# A minibinder against a pyridoxamine 5'-phosphate oxidase family protein

The starting design, a 67-residue minibinder, sat with its first helix and a late loop against the target, a pyridoxamine 5'-phosphate oxidase family protein from Mycobacteriales. All structures and binding outcomes described here came from computational prediction, and none was measured.

Target sequence: MVRALLDVEITELLQADTVARLATIDPDGYPHVTPIWFLWTADAFHFTSYRDRPHLDRIHADPRVGLVIDIEDELRADGERPNRQVRVTGDAVLTPDTDYLWTDRIRAKYLGAAGDRPRNRERILITVRPREIVAVASV

Starting design: GVDQSKLSPEEKTALKYFQKMLNLSDETIKQVKSVKMESKEIATVEMESGIVFVLDLASTDGKIKVK

Predicted starting complex, target first:
Amino acid sequence: MVRALLDVEITELLQADTVARLATIDPDGYPHVTPIWFLWTADAFHFTSYRDRPHLDRIHADPRVGLVIDIEDELRADGERPNRQVRVTGDAVLTPDTDYLWTDRIRAKYLGAAGDRPRNRERILITVRPREIVAVASV
Amino acid sequence: GVDQSKLSPEEKTALKYFQKMLNLSDETIKQVKSVKMESKEIATVEMESGIVFVLDLASTDGKIKVK
Repeated sequence: MVRALLDVEITELLQADTVARLATIDPDGYPHVTPIWFLWTADAFHFTSYRDRPHLDRIHADPRVGLVIDIEDELRADGERPNRQVRVTGDAVLTPDTDYLWTDRIRAKYLGAAGDRPRNRERILITVRPREIVAVASV
Repeated sequence: GVDQSKLSPEEKTALKYFQKMLNLSDETIKQVKSVKMESKEIATVEMESGIVFVLDLASTDGKIKVK
């Protein structure tokens, strides 16, 4: 069965360190899906990538994106494996990730203290304010 | 699997990166044979199966290579 998520469940999912799947559109209109870490803050999803990633070129040409964040729970005794998900559409905005500020925040979310590392490659911030959100649990 | 208590802080971070980027269960992590830091940003993770993953620890998208 499908039910709407409670507000607290939405908050938990948006704060979870699970992997998002970000969909982008190529010039022929085909979707591409990339696993990517995210940070939800200031009513927007934030992702970062190296400048040379193909999904950035796709977003530059067509900013319409989709994304899903989900958690699959433990297999239950009845044989069901519950899933909670948030599905989002929006337009992505690309800006420089100056001084790796957002990369460090995202890495801190997933890894804790990130440690020092070289900052010799350009990184780009992808910001998505939701156009539409669907928040449901199945099972 | 590798004795995680004997990993350096950097190796522990690399293993956590591997788990979080690929959304791996704790059971799968128990099948890790070794973790090796190649540099401050690059680590390799070898599975008991013999599969070797190359991690770019500065990356936040799912670009992990298999040797």

The binder's first helix laid K16, Y17, K20 and M21 across a patch formed by the target's D17, W37 and L111. At the end of the binder's third strand, D56 met the target's Y50 and R121. The loop that followed, from L57 to K63, ran alongside the target strand bearing P35 and W37, held by backbone and side-chain hydrogen bonds and a salt bridge to the target's R53.

## The binder's loops and first helix

Trial 1 changed E to R at position 41, and grafting this mutation onto the starting design was predicted to loosen its grip greatly. The loop glutamate had rested against the target's P118, and the variant found no reliable pose. Arginine may have been repelled by the target's nearby R117 and R121.

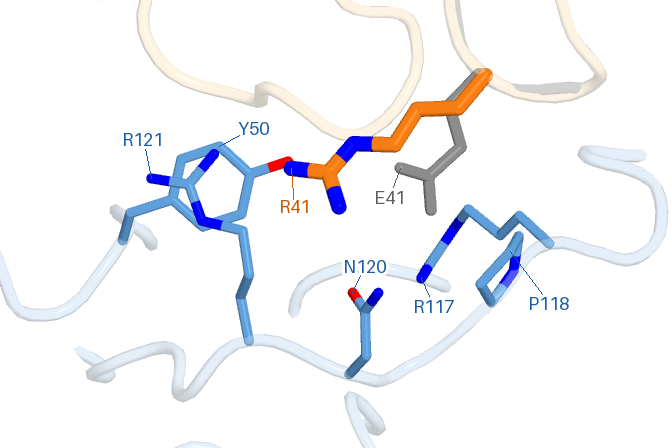
E to R at position 41 near the target's R117, P118 and R121, with the old side chain gray, the new one orange and target residues blue. Throughout, dashed lines are the polar contacts of just the one model drawn; the text follows the consensus of the predictions, so the two can differ.

In trial 2, the variant with D to H at position 61 behaved in the model as a severely compromised binder. The aspartate had nestled against the target's I36 and H55, hydrogen-bonded to S49 and paired with R53. Histidine, bulkier and lacking the negative charge, probably could not reproduce that fit.

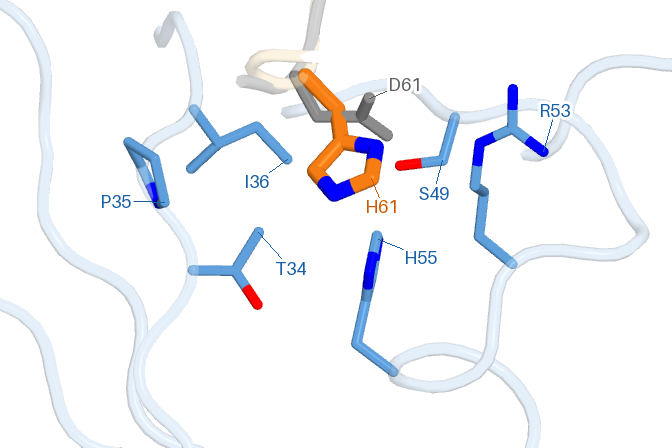
D to H at position 61, with the target's I36, S49, R53 and H55.

Trial 3 made K to P at position 16, which greatly weakened the predicted association relative to the starting design. The lysine had leaned on the target's L111. Proline cannot donate a backbone hydrogen bond, so it may have distorted the first helix as well as removing that contact.

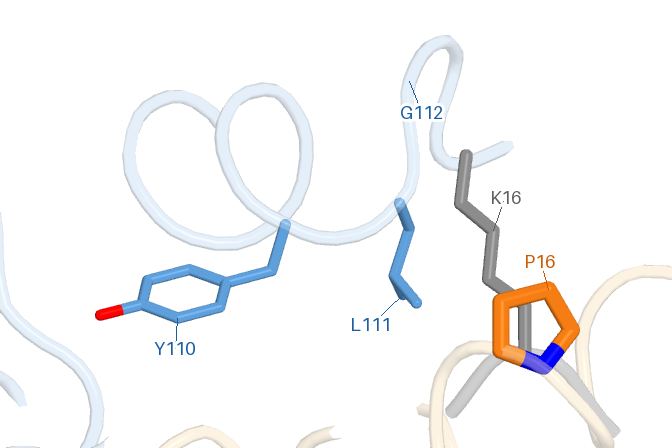
K to P at position 16, beside the target's Y110 and L111.

Trial 4 grafted K to E at position 40 onto the starting design and improved its modelled grip. The loop lysine had only grazed the target's P118, and the glutamate made no lasting contact. Direct contacts did not explain the gain, though a negative charge may have suited this arginine-rich target loop. The variant became the best design so far.

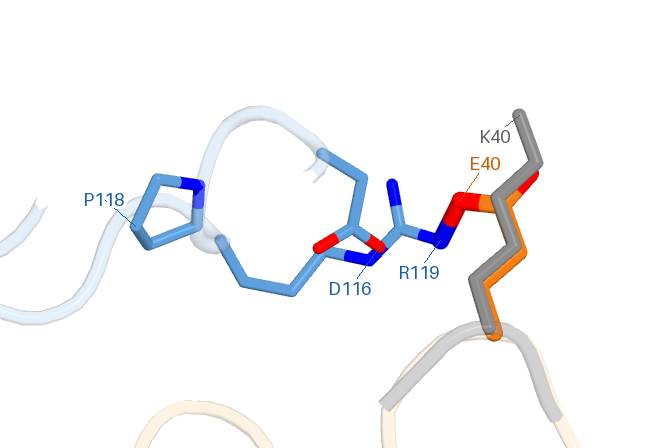
K to E at position 40, near the target's D116, P118 and R119.

## Around the target's W37 and R53

The trial 5 variant, M to E at position 21, was predicted to be a much poorer binder than the best design so far. From the first helix, methionine had lain against the target's W37. A carboxylate is costly to strip of water and was probably a poor partner for that aromatic ring.

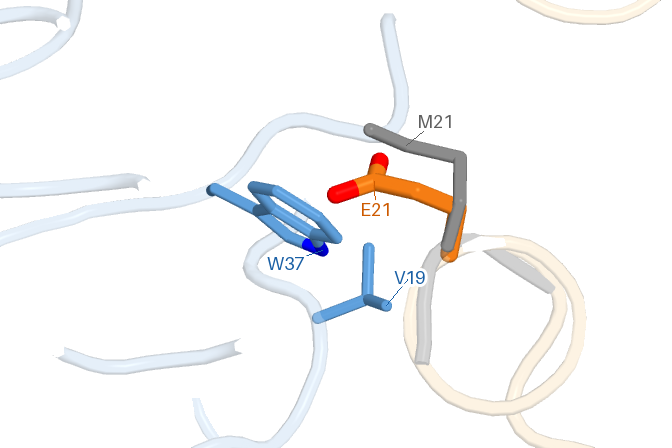
M to E at position 21, with the target's V19 and W37.

Trial 6 tried M to K at position 21, and relative to the best design so far the computed association fell sharply. No credible pose remained to replace the methionine's contact with the target's W37. Since both charges fared badly, the site appeared to need a nonpolar side chain.

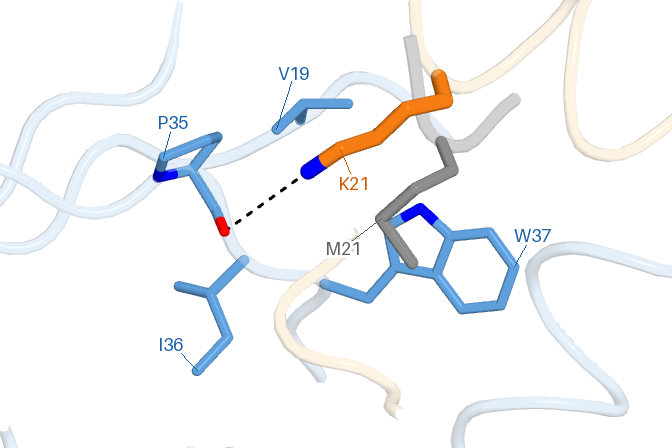
M to K at position 21, with the target's V19, P35 and W37.

In trial 7, grafting D to T at position 61 onto the best design so far greatly loosened its predicted grip. Threonine can hydrogen-bond, but it cannot replace the salt bridge to the target's R53. Together with the histidine result, this suggested that the pocket favored a compact, negatively charged group.

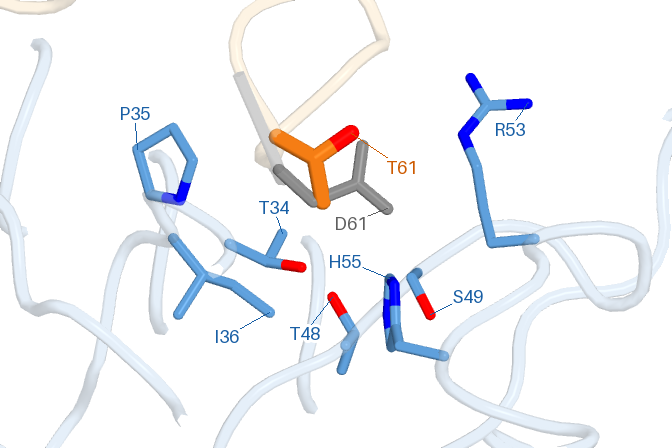
D to T at position 61, among the target's I36, S49, R53 and H55.

Trial 8 combined M to F at position 21, E to L at position 40, D to E at position 56 and D to E at position 61, and behaved as a far weaker binder in the prediction. Both acids kept their charge but grew longer, perhaps overshooting the target's Y50 and R121 from position 56, and S49 and R53 from position 61. The new ring near the target's W37 or the lost charge at position 40 could equally have mattered.

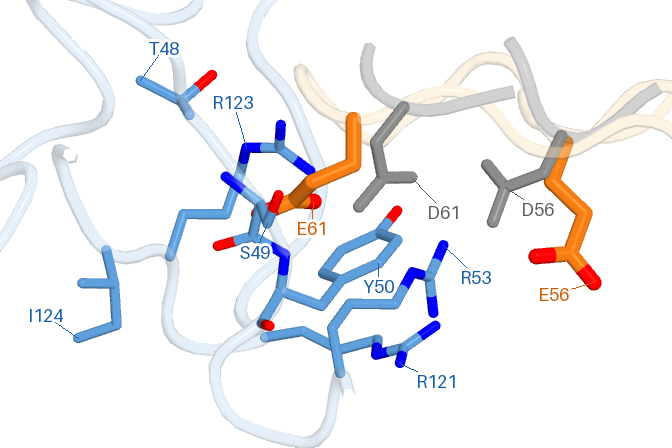
D to E at positions 56 and 61, with the target's S49, Y50, R53 and R121.

Trial 9 made Y to L at position 17, which markedly weakened the modelled association relative to the best design so far. The helix tyrosine had spanned the target's W37 and L111. Leucine stayed hydrophobic but probably lacked the reach and flat face to cover both.

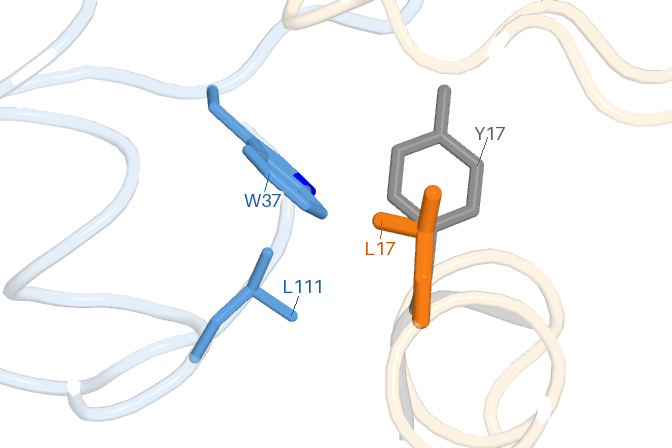
Y to L at position 17, with the target's W37 and L111.

Trial 10 grafted on Y to I at position 17, and the predicted grip was again far looser. Like leucine, isoleucine left the binder without a dependable pose. Hydrophobicity alone seemed insufficient beside the target's W37 and L111, although neither trial separated the tyrosine's ring from its hydroxyl.

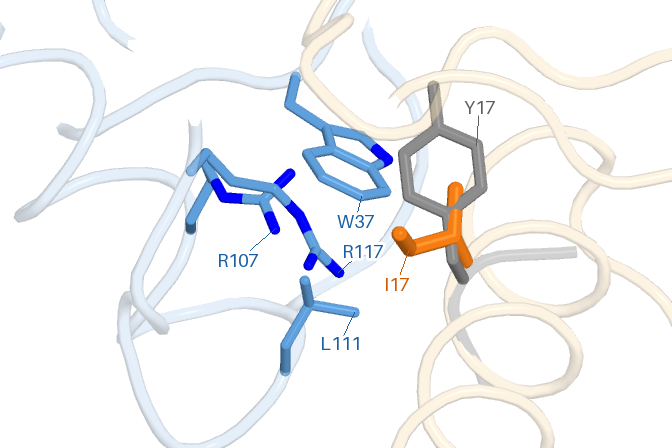
Y to I at position 17, near the target's W37, R107 and L111.

## The loop after the binder's third strand

The trial 11 variant carried K to F at position 20, A to E at position 58, S to A at position 59 and K to R at position 63, and was computed to be a badly compromised binder. The binder's K20 had touched the target's W37 and Y110 and formed a salt bridge with D17, which phenylalanine cannot make. The loop mutations altered residues facing the target's Y50, R53 and R123, so no single cause could be assigned.

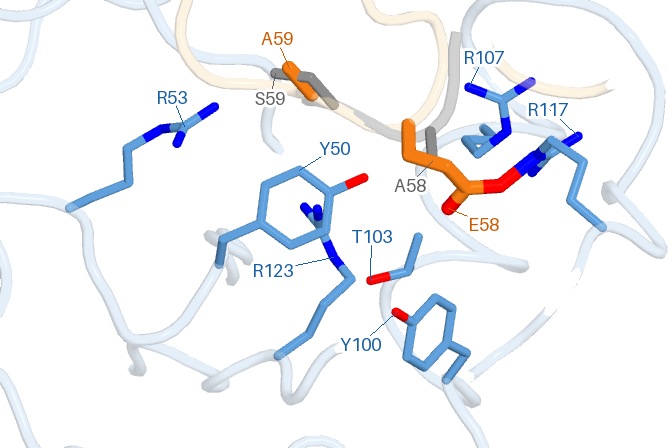
A to E at position 58 and S to A at position 59, near the target's Y50, R53 and R123.

Trial 12 made T to V at position 60, greatly weakening the expected association relative to the best design so far. The threonine had lain against the target's W37, paired with its backbone, and hydrogen-bonded to T48 and R123. Valine has nearly the same shape with a methyl in place of the hydroxyl, which pointed to the side-chain hydrogen bonds as the critical loss.

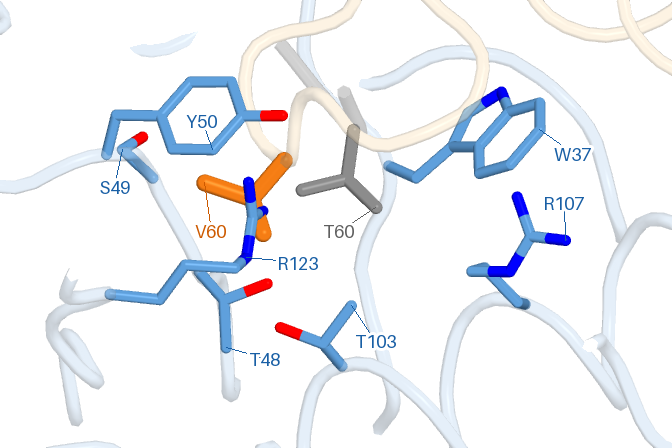
T to V at position 60, with the target's W37, T48 and R123.

Trial 13 grafted on M to V at position 21, E to K at position 40, A to V at position 58 and D to N at position 61, and the modelled grip loosened drastically. The set shortened the side chain facing the target's W37, undid the helpful charge reversal, added branching near R123 and neutralized the partner of R53. Any of these could have contributed.

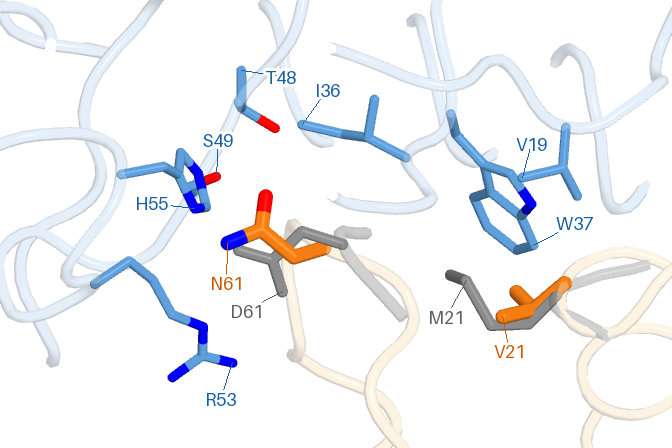
D to N at position 61 and M to V at position 21, with the target's W37, S49 and R53.

In trial 14, the variant with K to N at position 20, L to D at position 57, T to S at position 60 and K to E at position 63 was predicted to bind far more weakly. Asparagine gave up the charge that paired with the target's D17, and serine kept a hydroxyl but lost a methyl beside W37. The new acids replaced residues that had met the target's R107 through the backbone and R53 through packing. Without a convincing pose or separate tests, the cause stayed unresolved.

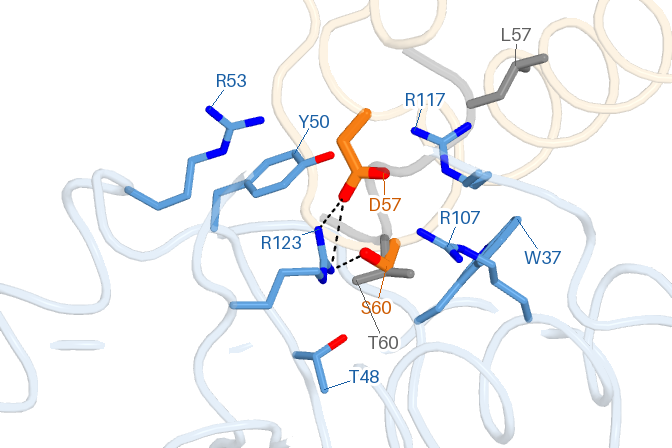
T to S at position 60 and L to D at position 57, near the target's W37, T48, R107 and R123.

## Position 58 and its surroundings

Trial 15 made A to F at position 58 and, relative to the best design so far, strengthened the predicted association. Alanine had offered only a backbone hydrogen bond to the target's R123. Phenylalanine kept it and also settled against Y100 and R117, plausibly because a flat ring packs well on both tyrosine and arginine. This variant became the best design so far.

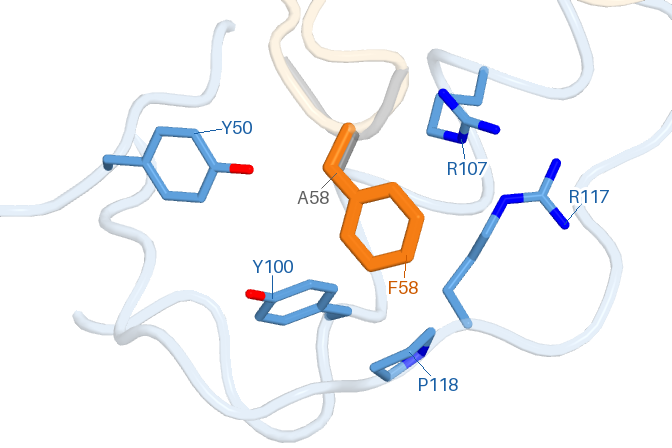
A to F at position 58, with the target's Y100, R107 and R117.

In trial 16, grafting F to S at position 58 onto that design loosened its computed grip. Serine kept the backbone bond to the target's R123 but left Y100 and R117, hydrogen-bonding instead to Y50, with which the binder's D56 lost contact. A new hydrogen bond from the binder's N23 to the target's T18 apparently did not compensate, and phenylalanine stayed.

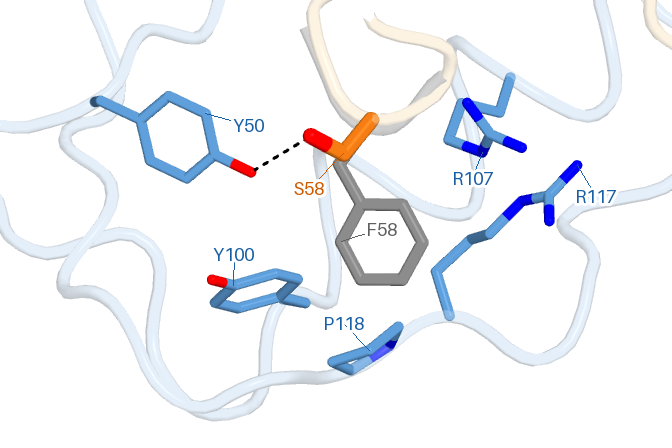
F to S at position 58, near the target's Y50, Y100 and R117.

The trial 17 variant, T to V at position 28, behaved in the model as roughly equivalent to the best design so far and was not kept. Neither residue engaged the target from this spot in the second helix. The swap that was so costly at position 60 mattered little here, presumably because the hydroxyl had no partner on the target.

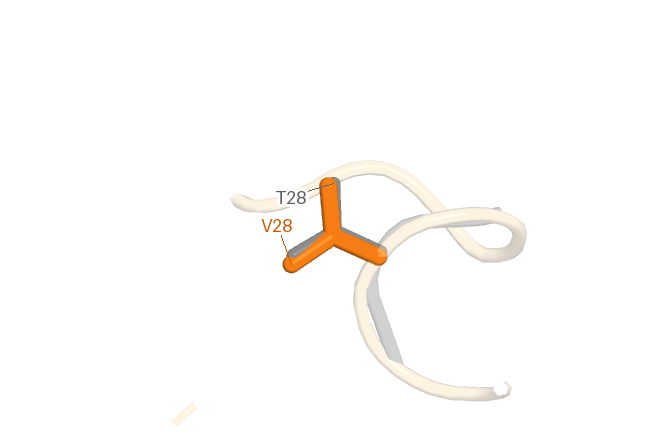
T to V at position 28, with no target residue close enough to be drawn.

## The rim of the interface

Trial 18 combined N to S at position 23, E to V at position 41, D to N at position 56 and L to I at position 57, greatly weakening the predicted association relative to the best design so far. The binder's N23 and E41 had only brushed the target, and L57 had bonded to the target's R107 through its backbone. Losing the salt bridge from position 56 to the target's R121 was a plausible cause, but it was not isolated.

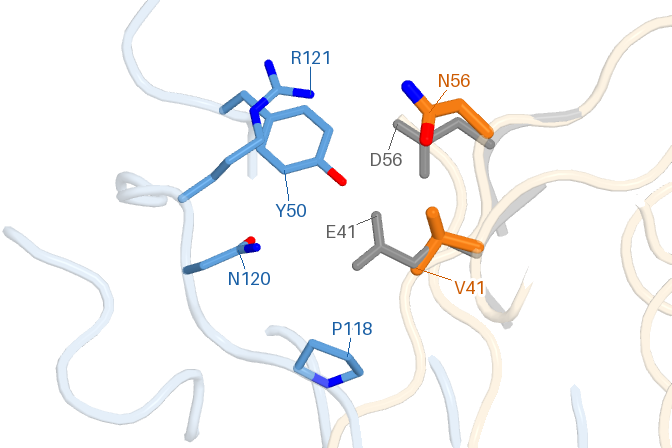
D to N at position 56 and E to V at position 41, near the target's Y50, P118 and R121.

Trial 19 grafted on N to V at position 23, F to Y at position 53, S to D at position 59 and K to N at position 63, and the modelled grip improved. Valine packed on the target's V19, which asparagine had merely skimmed. Aspartate turned a glancing contact into packing on the target's Y50 and a salt bridge with R53, while the binder's N63 still lay against that arginine. Position 53, in the third strand, stayed out of contact, and the binder's E41 came to rest on the target's R117. The added packing and charge pairing may both have helped, and all four mutations were kept together.

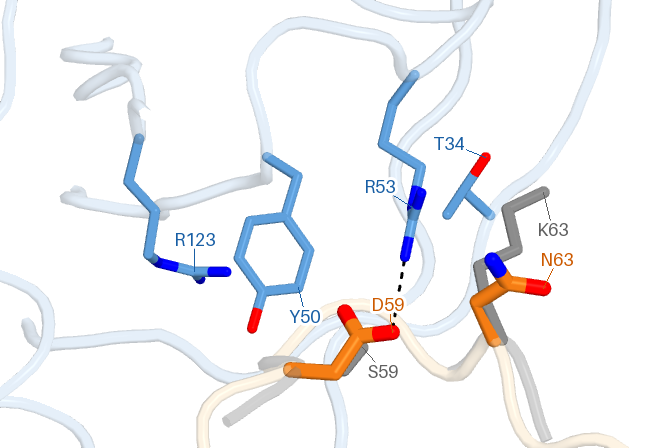
S to D at position 59 and K to N at position 63, with the target's Y50 and R53.

## What the target wants from a binder

The trial 19 design was the best overall, carrying V23, E40, Y53, F58, D59 and N63. It was predicted to bind far better than the starting design, with a confidently modelled interface.

Final design: GVDQSKLSPEEKTALKYFQKMLVLSDETIKQVKSVKMESEEIATVEMESGIVYVLDLFDTDGNIKVK

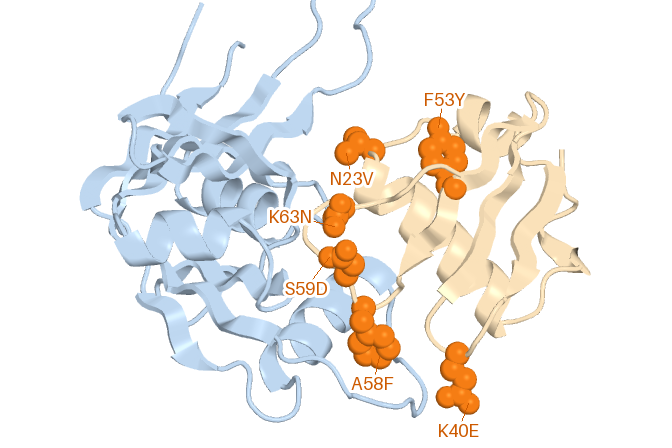
The final complex, with the target pale blue, the binder pale orange and side chains that differ from the start as orange spheres.

The predictions favored a helix that covered the target's W37 and L111, with tyrosine at binder position 17, methionine at 21, and lysines at 16 and 20, the latter paired with the target's D17. In the long binder loop, they favored threonine at 60 for its hydrogen bonds, aspartate at 61 for the pocket by the target's S49 and R53, and phenylalanine at 58 against Y100 and R117.

They also favored acids facing the target's arginines, at binder positions 40, 41, 56 and 59, although the evidence for 56 and 59, as for valine at 23, came only from contacts and combined mutations. They disfavored positive charge at 40 or 41, either charge at 21, proline at 16, leucine or isoleucine at 17, serine in place of the ring at 58, and loss of the hydroxyl at 60 or the carboxylate at 61.